Reading a nanobody interface on a DUF86 protein

An arginine on one of the target's helices is the most distinctive residue of this site, because two of the nanobody's loops meet on it, each bringing a tyrosine. The target is a DUF86 domain-containing protein from Actinomyces. However plausible they look, the structures and binding effects here are all computed, not measured.

Target sequence: MRLTAYQLCQEALLHCERARRYAERDLSDPVVVDAIALRMAAMIDVLHRLPDSVRQECFGDEWGDIWGMRNRIVHGYMTVDPRVITLTVQQDLAQVEHEVRCWMQDHAQ

Starting nanobody: DVQLQESGGGLVQAGGSLRLSCAASGSTSDTYSYGWWRQAPGKEREFVARINYEGSTNLADSVKGRFTISIDSAENTLALQMNRLKPEDTAVYYCFAYSEIKYWGQGTQVTVSS

Structure prediction before any mutation:
Amino acid sequence: MRLTAYQLCQEALLHCERARRYAERDLSDPVVVDAIALRMAAMIDVLHRLPDSVRQECFGDEWGDIWGMRNRIVHGYMTVDPRVITLTVQQDLAQVEHEVRCWMQDHAQ
Amino acid sequence: DVQLQESGGGLVQAGGSLRLSCAASGSTSDTYSYGWWRQAPGKEREFVARINYEGSTNLADSVKGRFTISIDSAENTLALQMNRLKPEDTAVYYCFAYSEIKYWGQGTQVTVSS
């Protein structure tokens, strides 16, 4: 079954919500950091499935940086300082969520 | 944290070339991507080029075929080769690194005369 752009946004926000809830736990626990990183990568992978025009509306020229973050996490995780991951989720997750929610509001039924 | 210092800007005639460099220091192994942005007087800062962790690159449509981005990991330097420069390329060019926050250099002026 193919998902619409709106449904893909909904799925991405589910991963976002889980990452946010994990971030309420002990961030010094490596299991917690691993779970956050997984949810961030999953969220970005879902957003990658959006049409190019929708990603351009949400993220503009910053999408390439978001995709670069996903690649760093997935392909180089063992060399990333866990504190960089936790700071990234604290700084950037809210902005990504905001842009996705704004697009959804503009395209709600 | 990451510190960035640009160099290589200057005055060049239209059709000429310049190579910008950016020395990166600090926690560079944790960086997600590096890039170049530029700002002409009275305009918003605009994306020029990016190179990601695994080496894939993106360039703005306005510079494709003329500019090349590269990184020397041994020297921790980011480079922007700018060929066939036009007066429209006149701007302050900023080195950029995306890590836990977005890091910016102080900028280097590029002026392309007709």
């Amino acid at each position: 079954m193919r998902l619409t752009a709106y449904q893909l946004c909904q799925e991405a926000l589910l991963h976002c919500e889980r990452a946010r809830r994990y971030a309420e736990r002990d961030l010094s626990d490596p299991v917690v950091v691993d779970a956050i990183a997984l949810r961030m990568a999953a969220m970005i992978d879902v957003l990658h499935r959006l049409p190019d025009s929708v990603r351009q509306e949400c993220f503009g020229d910053e999408w390439g940086d978001i995709w670069g973050m996903r690649n760093r996490i997935v392909h180089g995780y063992m060399t990333v300082d866990p504190r960089v991951i936790t700071l990234t989720v604290q700084q950037d997750l809210a902005q990504v969520e905001h842009e996705v929610r704004c697009w959804m509001q503009d395209h709600a039924q | 944290d990451v510190q960035l210092q640009e160099s290589g800007g200057g005055l060049v005639q239209a059709g000429g070339s310049l190579r910008l460099s950016c020395a990166a220091s600090g926690s560079t192994s944790d960086t997600y991507s590096y890039g170049w942005w530029r700002q002409a007087p009275g305009k918003e800062r605009e994306f020029v080029a990016r190179i990601n962790y695994e080496g894939s690159t993106n360039l703005a449509d306005s510079v494709k075929g003329r500019f090349t981005i590269s990184i020397d990991s041994a020297e921790n330097t980011l480079a922007l080769q700018m060929n066939r420069l036009k007066p429209e390329d006149t701007a302050v060019y900023y080195c950029f690194a995306y890590s836990e926050i977005k890091y910016w250099g102080q900028g280097t002026q590029v002026t392309v005369s007709s």

Numbering runs sequentially along each chain and follows no antibody scheme. The arginine is target R72, and the site around it mixes acidic residues (D61, E62, D65, D81, D92) with nonpolar ones (M69, V84, L87). Every change is made in the binder, on the best design so far, which I call the incumbent.

The first variant changes S to D at position 29 and Y to E at position 32, both in CDR1. S29 has a backbone hydrogen bond with target R72, while Y32 lies against target M69, R72, V84 and T88 and hydrogen bonds to that threonine. For this pair, predicted binding is much lower. No reliable pose emerges. Trading a well-packed ring for a carboxylate looks costly, though position 29 may share the blame.

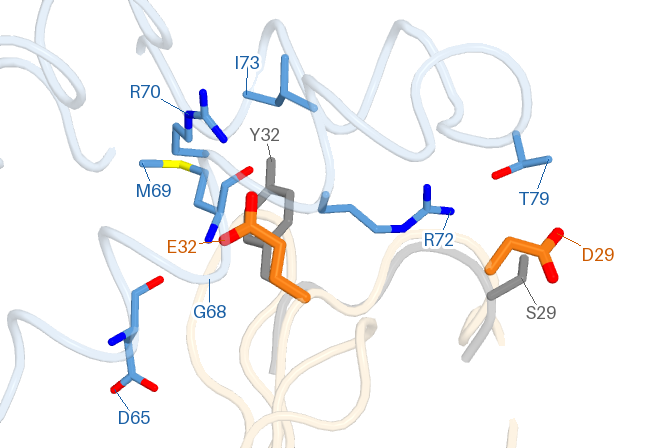
Y to E at 32 and S to D at 29, overlaid on the earlier pose, with old side chains gray, new ones orange, and target residues including M69 and R72 blue. Here and below, any dashes link polar atoms that lie close in one sampled model; the text counts only contacts that most of the models share.

Next is D to E at position 30 in CDR1. D30 touches target V84 and hydrogen bonds to the backbone of target D81, close to that residue's own negative charge. Upon this change, the complex is predicted to form less readily. The binder's placement is uncertain, so contacts cannot explain the cost of the longer acid.

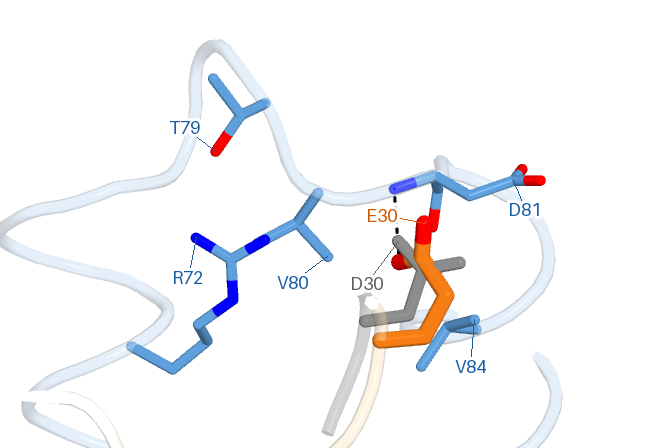
D to E at 30, with target R72, D81 and V84.

Another variant combines S to G at position 29, E to Y at position 54 and Y to W at position 98. S29 bonds to target R72, E54 in CDR2 rests on target H75, and Y98 in CDR3 contacts target D65, M69 and D92, hydrogen bonding to the last. Swapping these in is expected to leave a much weaker binder. It has no dependable pose. Tryptophan is bulkier and lacks the tyrosine hydroxyl, which may matter, but its effect is not isolated.

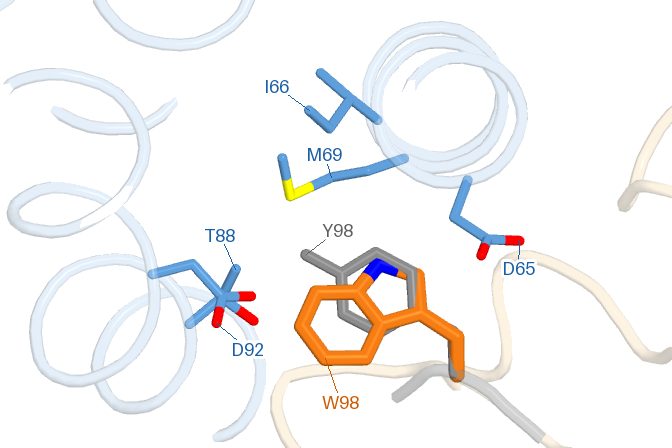
Y to W at 98, overlaid on the earlier pose beside target D65, M69 and D92.

Here we examine D to E at position 30 with two CDR3 changes, E to G at position 100 and I to Y at position 101. D30 sits by target D81 and V84, E100 against target V84 and L87, and I101 against target Q91. Predicted binding is enhanced, and this variant becomes the incumbent. E30 keeps the hydrogen bond and the nearby like charge while adding packing against target D81. G100 only grazes the target, and Y101 lies on target L87. Since E30 loses on its own, the gain probably depends on the CDR3 changes, perhaps because a carboxylate leaves a nonpolar patch.

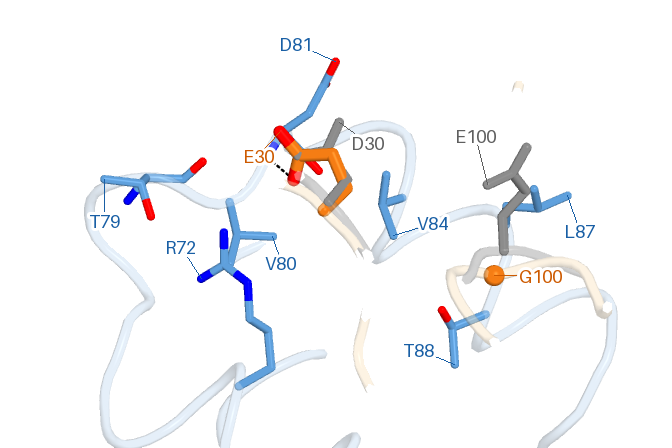
D to E at 30 and E to G at 100, with target D81, V84 and L87.

Now take S to G at position 33 in CDR1 and F to Q at position 96 in CDR3. Both old residues meet target D65, the serine through a hydrogen bond and the phenylalanine through packing. For modelled binding, the pair is strongly detrimental. No trustworthy pose is found. Removing both a hydroxyl and a ring plausibly leaves that aspartate poorly accommodated.

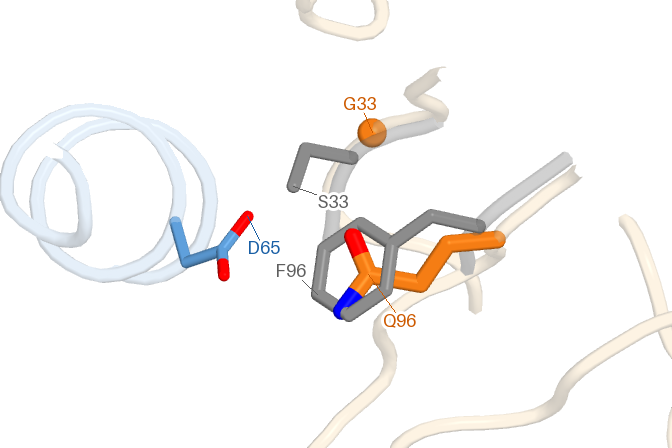
F to Q at 96 and S to G at 33, with target D65.

Y to S at position 98 replaces a ring that, in the incumbent, lies against target D65 and D92 and hydrogen bonds to the latter. This variant is predicted to lose a great deal of affinity, and its position on the target is unresolved. Serine keeps a hydroxyl, but is probably too short to deliver it to the same place or supply the packing.

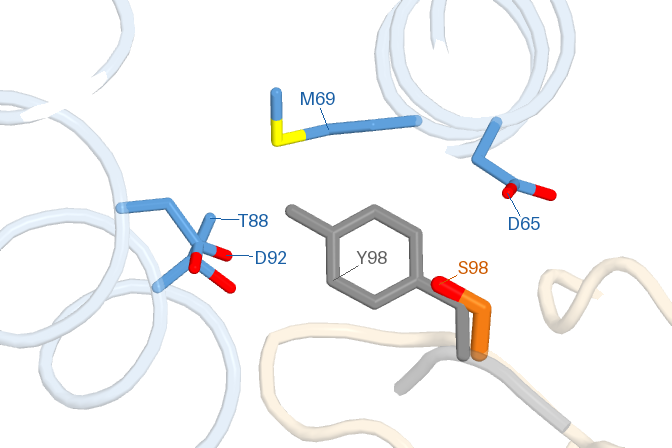
Y to S at 98, overlaid on the earlier pose near target D65 and D92.

T to D at position 31 alters a CDR1 residue that only brushes target R72. For this change, computed binding is much lower, with no convincing pose. The old contact does not explain so large a loss, and an acid near an arginine might even look attractive. Possibly another negative charge beside binder E30 disturbs the loop.

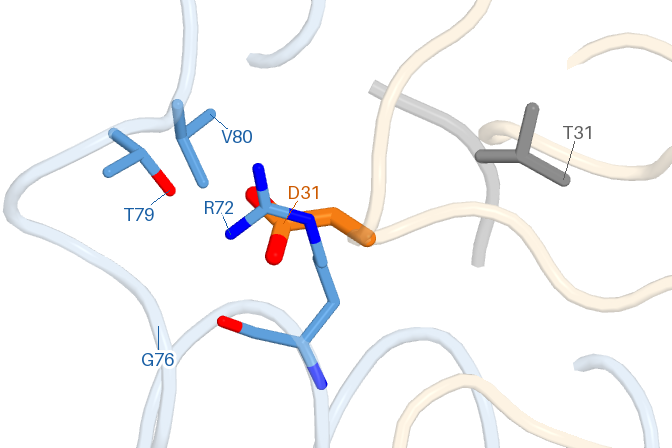
T to D at 31, overlaid on the earlier pose near target R72, T79 and V80.

In CDR2, Y to K at position 53 replaces a ring lying across target R72, H75 and G76. Upon this change, the modelled complex forms far less readily, and its geometry is uncertain. A likely reason is that lysine offers no flat face for packing and brings a positive charge toward the target's arginine.

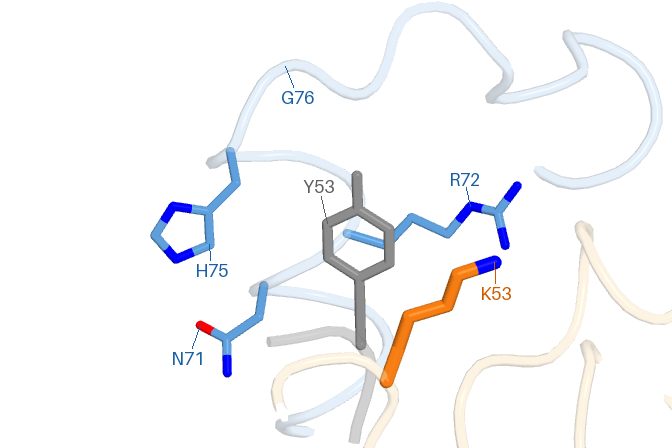
Y to K at 53, with target N71, R72, H75 and G76.

The next variant has S to H at position 29, E to D at position 30 and Y to L at position 98. S29 bonds to target R72, E30 meets target D81 and V84, and Y98 spans target D65 and D92. Swapping in this set gives a far weaker predicted binder, without a settled pose. Leucine cannot replace the tyrosine's hydrogen bond, although the CDR1 changes could also contribute.

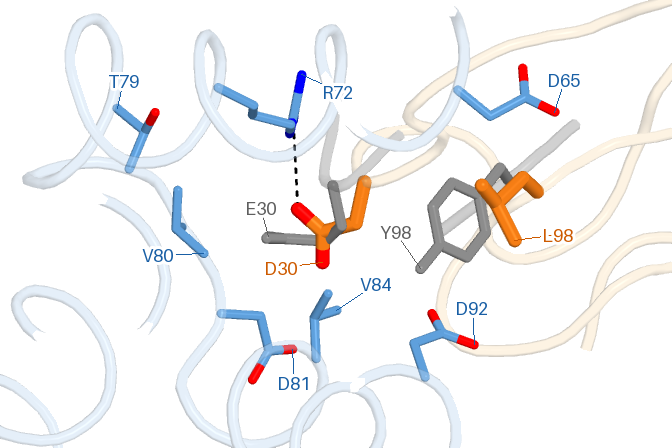
E to D at 30 and Y to L at 98, with target D65, D81, V84 and D92.

Here Y to H at position 32 is examined, replacing the ring that touches target M69, R72, V84 and T88. Predicted binding is diminished by it. H32 still meets target M69 and R72 but loses V84 and T88, hydrogen bond included. Elsewhere, binder T31 gains a backbone hydrogen bond to target R72 and framework W37 meets target E62, while binder Y53 leaves target H75 and G76. The smaller ring seems unable to span the space that tyrosine fills.

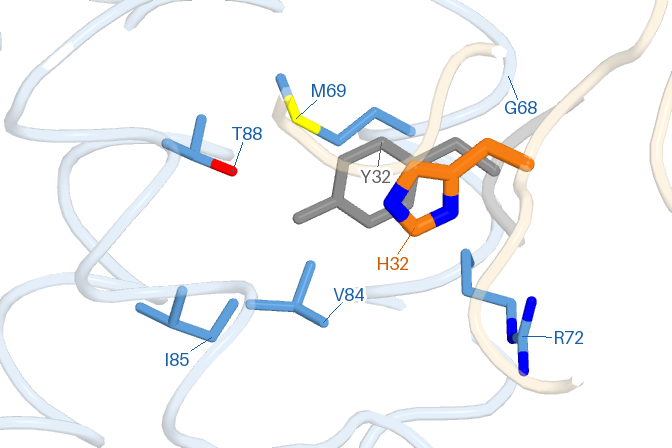
Y to H at 32, with target M69, R72, V84 and T88.

G to K at position 100 adds a long side chain where glycine skims target V84, L87, T88, Q91 and D92. For predicted binding, this is detrimental. K100 reaches target L87, but binder Y53 loses target H75 and binder F96 loses target D65. A long charged residue here may nudge the whole binder out of place, which would also fit the earlier gain when glutamate is removed.

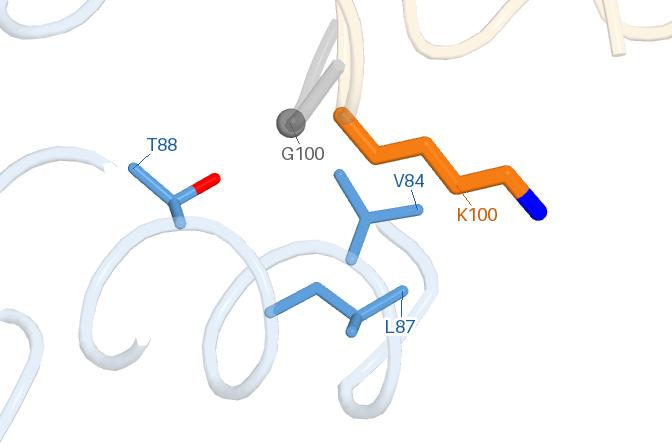
G to K at 100, with target V84, L87 and T88.

Consider Y to V at position 32, Y to H at position 53 and N to S at position 58. Both tyrosines contact target R72 and its surroundings, whereas N58 in CDR2 hardly reaches target G64. This variant is expected to lose affinity, and it cannot be placed with confidence. Shrinking the tyrosines is the likelier cause, given how little the asparagine touches.

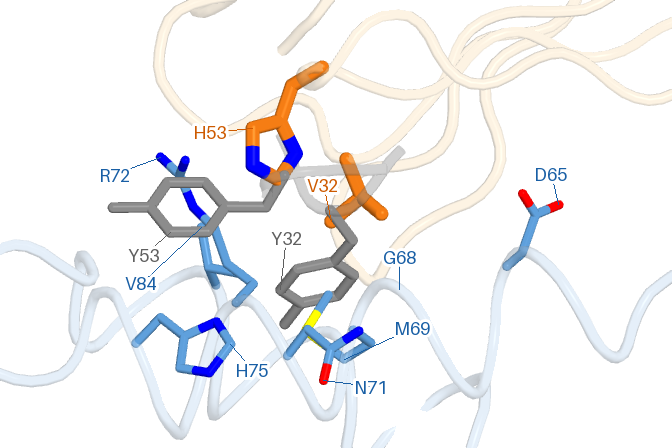
Y to V at 32 and Y to H at 53, with target M69, R72 and H75.

Y to T at position 32 and Y to R at position 98 replace the rings that hydrogen bond to target T88 and D92, respectively. For these changes, modelled binding is far lower, with no clear pose. Arginine might seem suited to target D65 and D92, but any attraction apparently fails to make up for the missing rings.

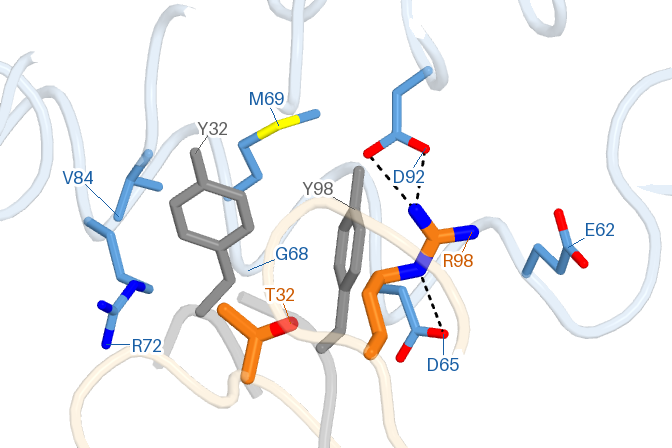
Y to R at 98 and Y to T at 32, with target D65, M69, R72 and D92.

Then come Y to H at position 32, F to Y at position 96 and Y to T at position 98. Y32 reaches from target M69 to T88, while F96 and Y98 both lean on target D65. Upon these changes, the complex is computed to form much less readily. No reliable contacts can be read. Histidine at 32 and a small hydroxyl residue at 98 each lose separately, so this says little about tyrosine at 96.

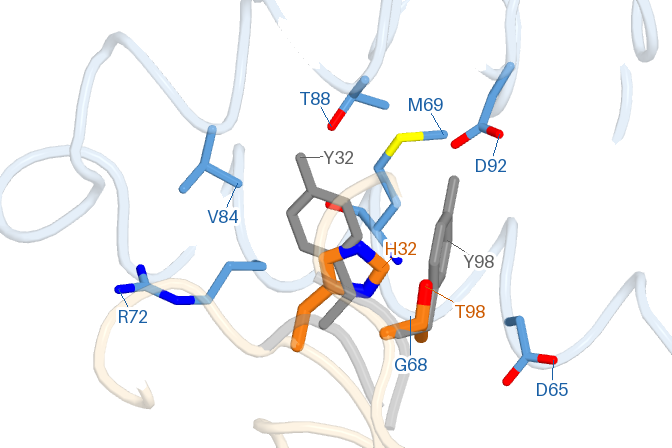
Y to H at 32 and Y to T at 98, overlaid on the earlier pose near target D65, M69, T88 and D92.

Another combination is Y to S at position 32, R to K at position 50 and Y to M at position 53. The tyrosines meet target R72. R50 in CDR2 lies along target G64 and D65, forms a salt bridge with that aspartate and hydrogen bonds to the backbone of target D61. Swapping these in is predicted to weaken the binder greatly, and the pose is undetermined. Lysine keeps the charge but may not reproduce arginine's bonding geometry, though losing the rings could be explanation enough.

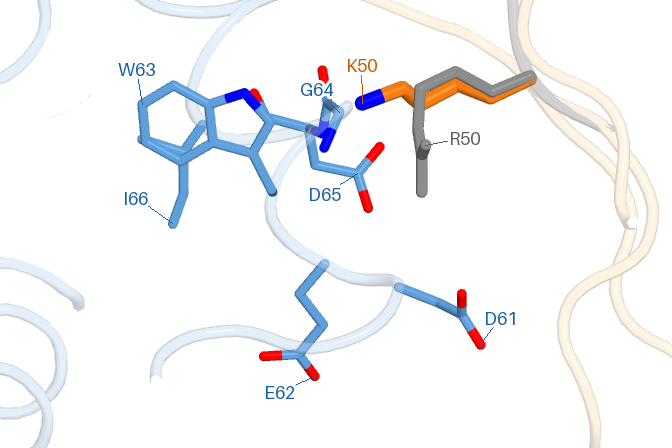
R to K at 50, overlaid on the earlier pose near target D61, G64 and D65.

Here the changes are N to T at position 52 and Y to T at position 101. N52 in CDR2 makes only glancing contact with target W67, G68 and N71, and Y101 rests on target L87. Modelled binding is enhanced, making this the incumbent. T52 settles against target G68, T101 keeps the leucine contact, and binder G100 gains a backbone-to-backbone hydrogen bond with target T88. Compact side chains may let both loops sit closer, although neither change can be credited alone.

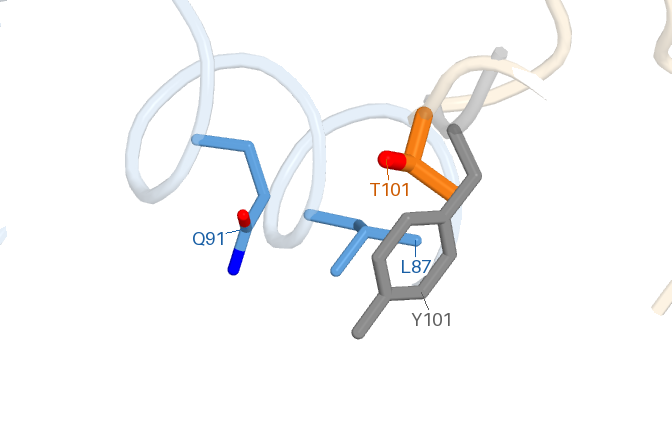
Y to T at 101, with target L87 and Q91.

Back in CDR1, T to R at position 31 accompanies Y to F at position 32. T31 lightly touches target R72, and the packed Y32 hydrogen bonds to target T88. For computed binding, the pair is highly detrimental, leaving no credible pose. Phenylalanine lacks the bonding hydroxyl, and the new arginine may repel the target's. Either could account for the loss.

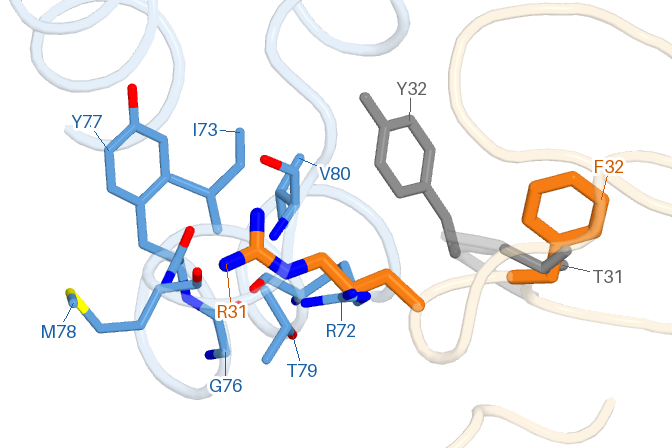
Y to F at 32 and T to R at 31, overlaid on the earlier pose near target R72, G76 and T79.

T to N at position 52 comes with E to G at position 54. In the incumbent, T52 sits on target G68, while E54 touches and hydrogen bonds to target N71. This variant is predicted to lose much of its affinity, and its placement is unclear. Asparagine at 52 is tolerated in earlier designs, which casts some suspicion on the glycine, since it removes a side chain and may loosen CDR2.

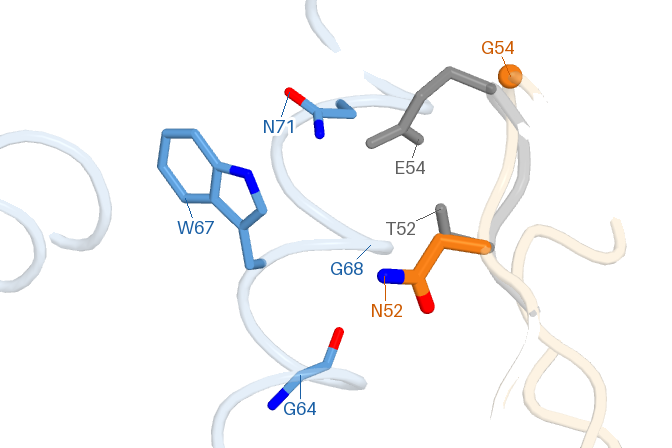
T to N at 52 and E to G at 54, overlaid on the earlier pose near target W67, G68 and N71.

T to P at position 31 replaces the threonine that just brushes target R72. For this change, predicted binding is much higher, and the variant becomes the incumbent. Proline itself has equally little contact, but the backbone hydrogen bond to target R72 passes from binder S29 to E30. E30 stops packing against target D81 and V84, and binder K102 gains a salt bridge to target D92. Proline restricts the backbone, so my inference is that it holds CDR1 in a shape that suits the site.

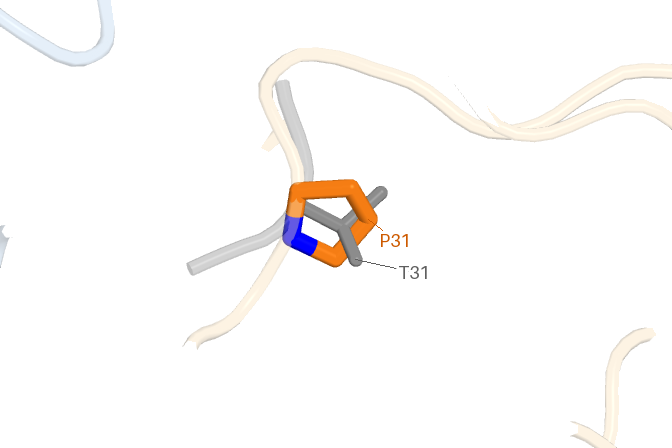
T to P at position 31 of the binder.

That variant is the best overall, with a confidently modelled interface and far better predicted binding than the start. It carries D to E at position 30, T to P at position 31, N to T at position 52, E to G at position 100 and I to T at position 101.

Final nanobody: DVQLQESGGGLVQAGGSLRLSCAASGSTSEPYSYGWWRQAPGKEREFVARITYEGSTNLADSVKGRFTISIDSAENTLALQMNRLKPEDTAVYYCFAYSGTKYWGQGTQVTVSS

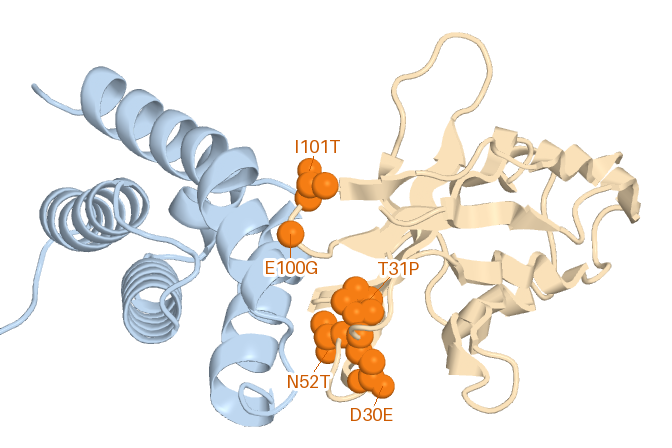
The whole final complex, with the target pale blue, the binder pale orange and the side chains that differ from the start as orange spheres.

For this target, the predictions favor tyrosines at binder positions 32, 53 and 98, each backed by a single change that fares worse. Y32 fills the space among target M69, R72, V84 and T88 and bonds to the threonine, Y53 covers target R72 and G76, and Y98 lies over target D65 while bonding to D92. The acidic residues are also met by positive side chains, with binder R50 pairing with target D65 and binder K102 with target E62 and D92. Binder S33 and F96 add a hydroxyl and a ring at target D65, framework W37 and F47 meet target E62 and D61, and binder E54 rests on target H75. These supporting residues look worth keeping, though none is tested alone.

Around that core, the predictions favor compact residues: proline at 31 most clearly, glycine at 100 where the backbone approaches target T88, and threonines at 52 and 101 as a pair. They argue against shrinking the tyrosines or trading them for charges, against aspartate at 31, and against a long charged side chain at 100.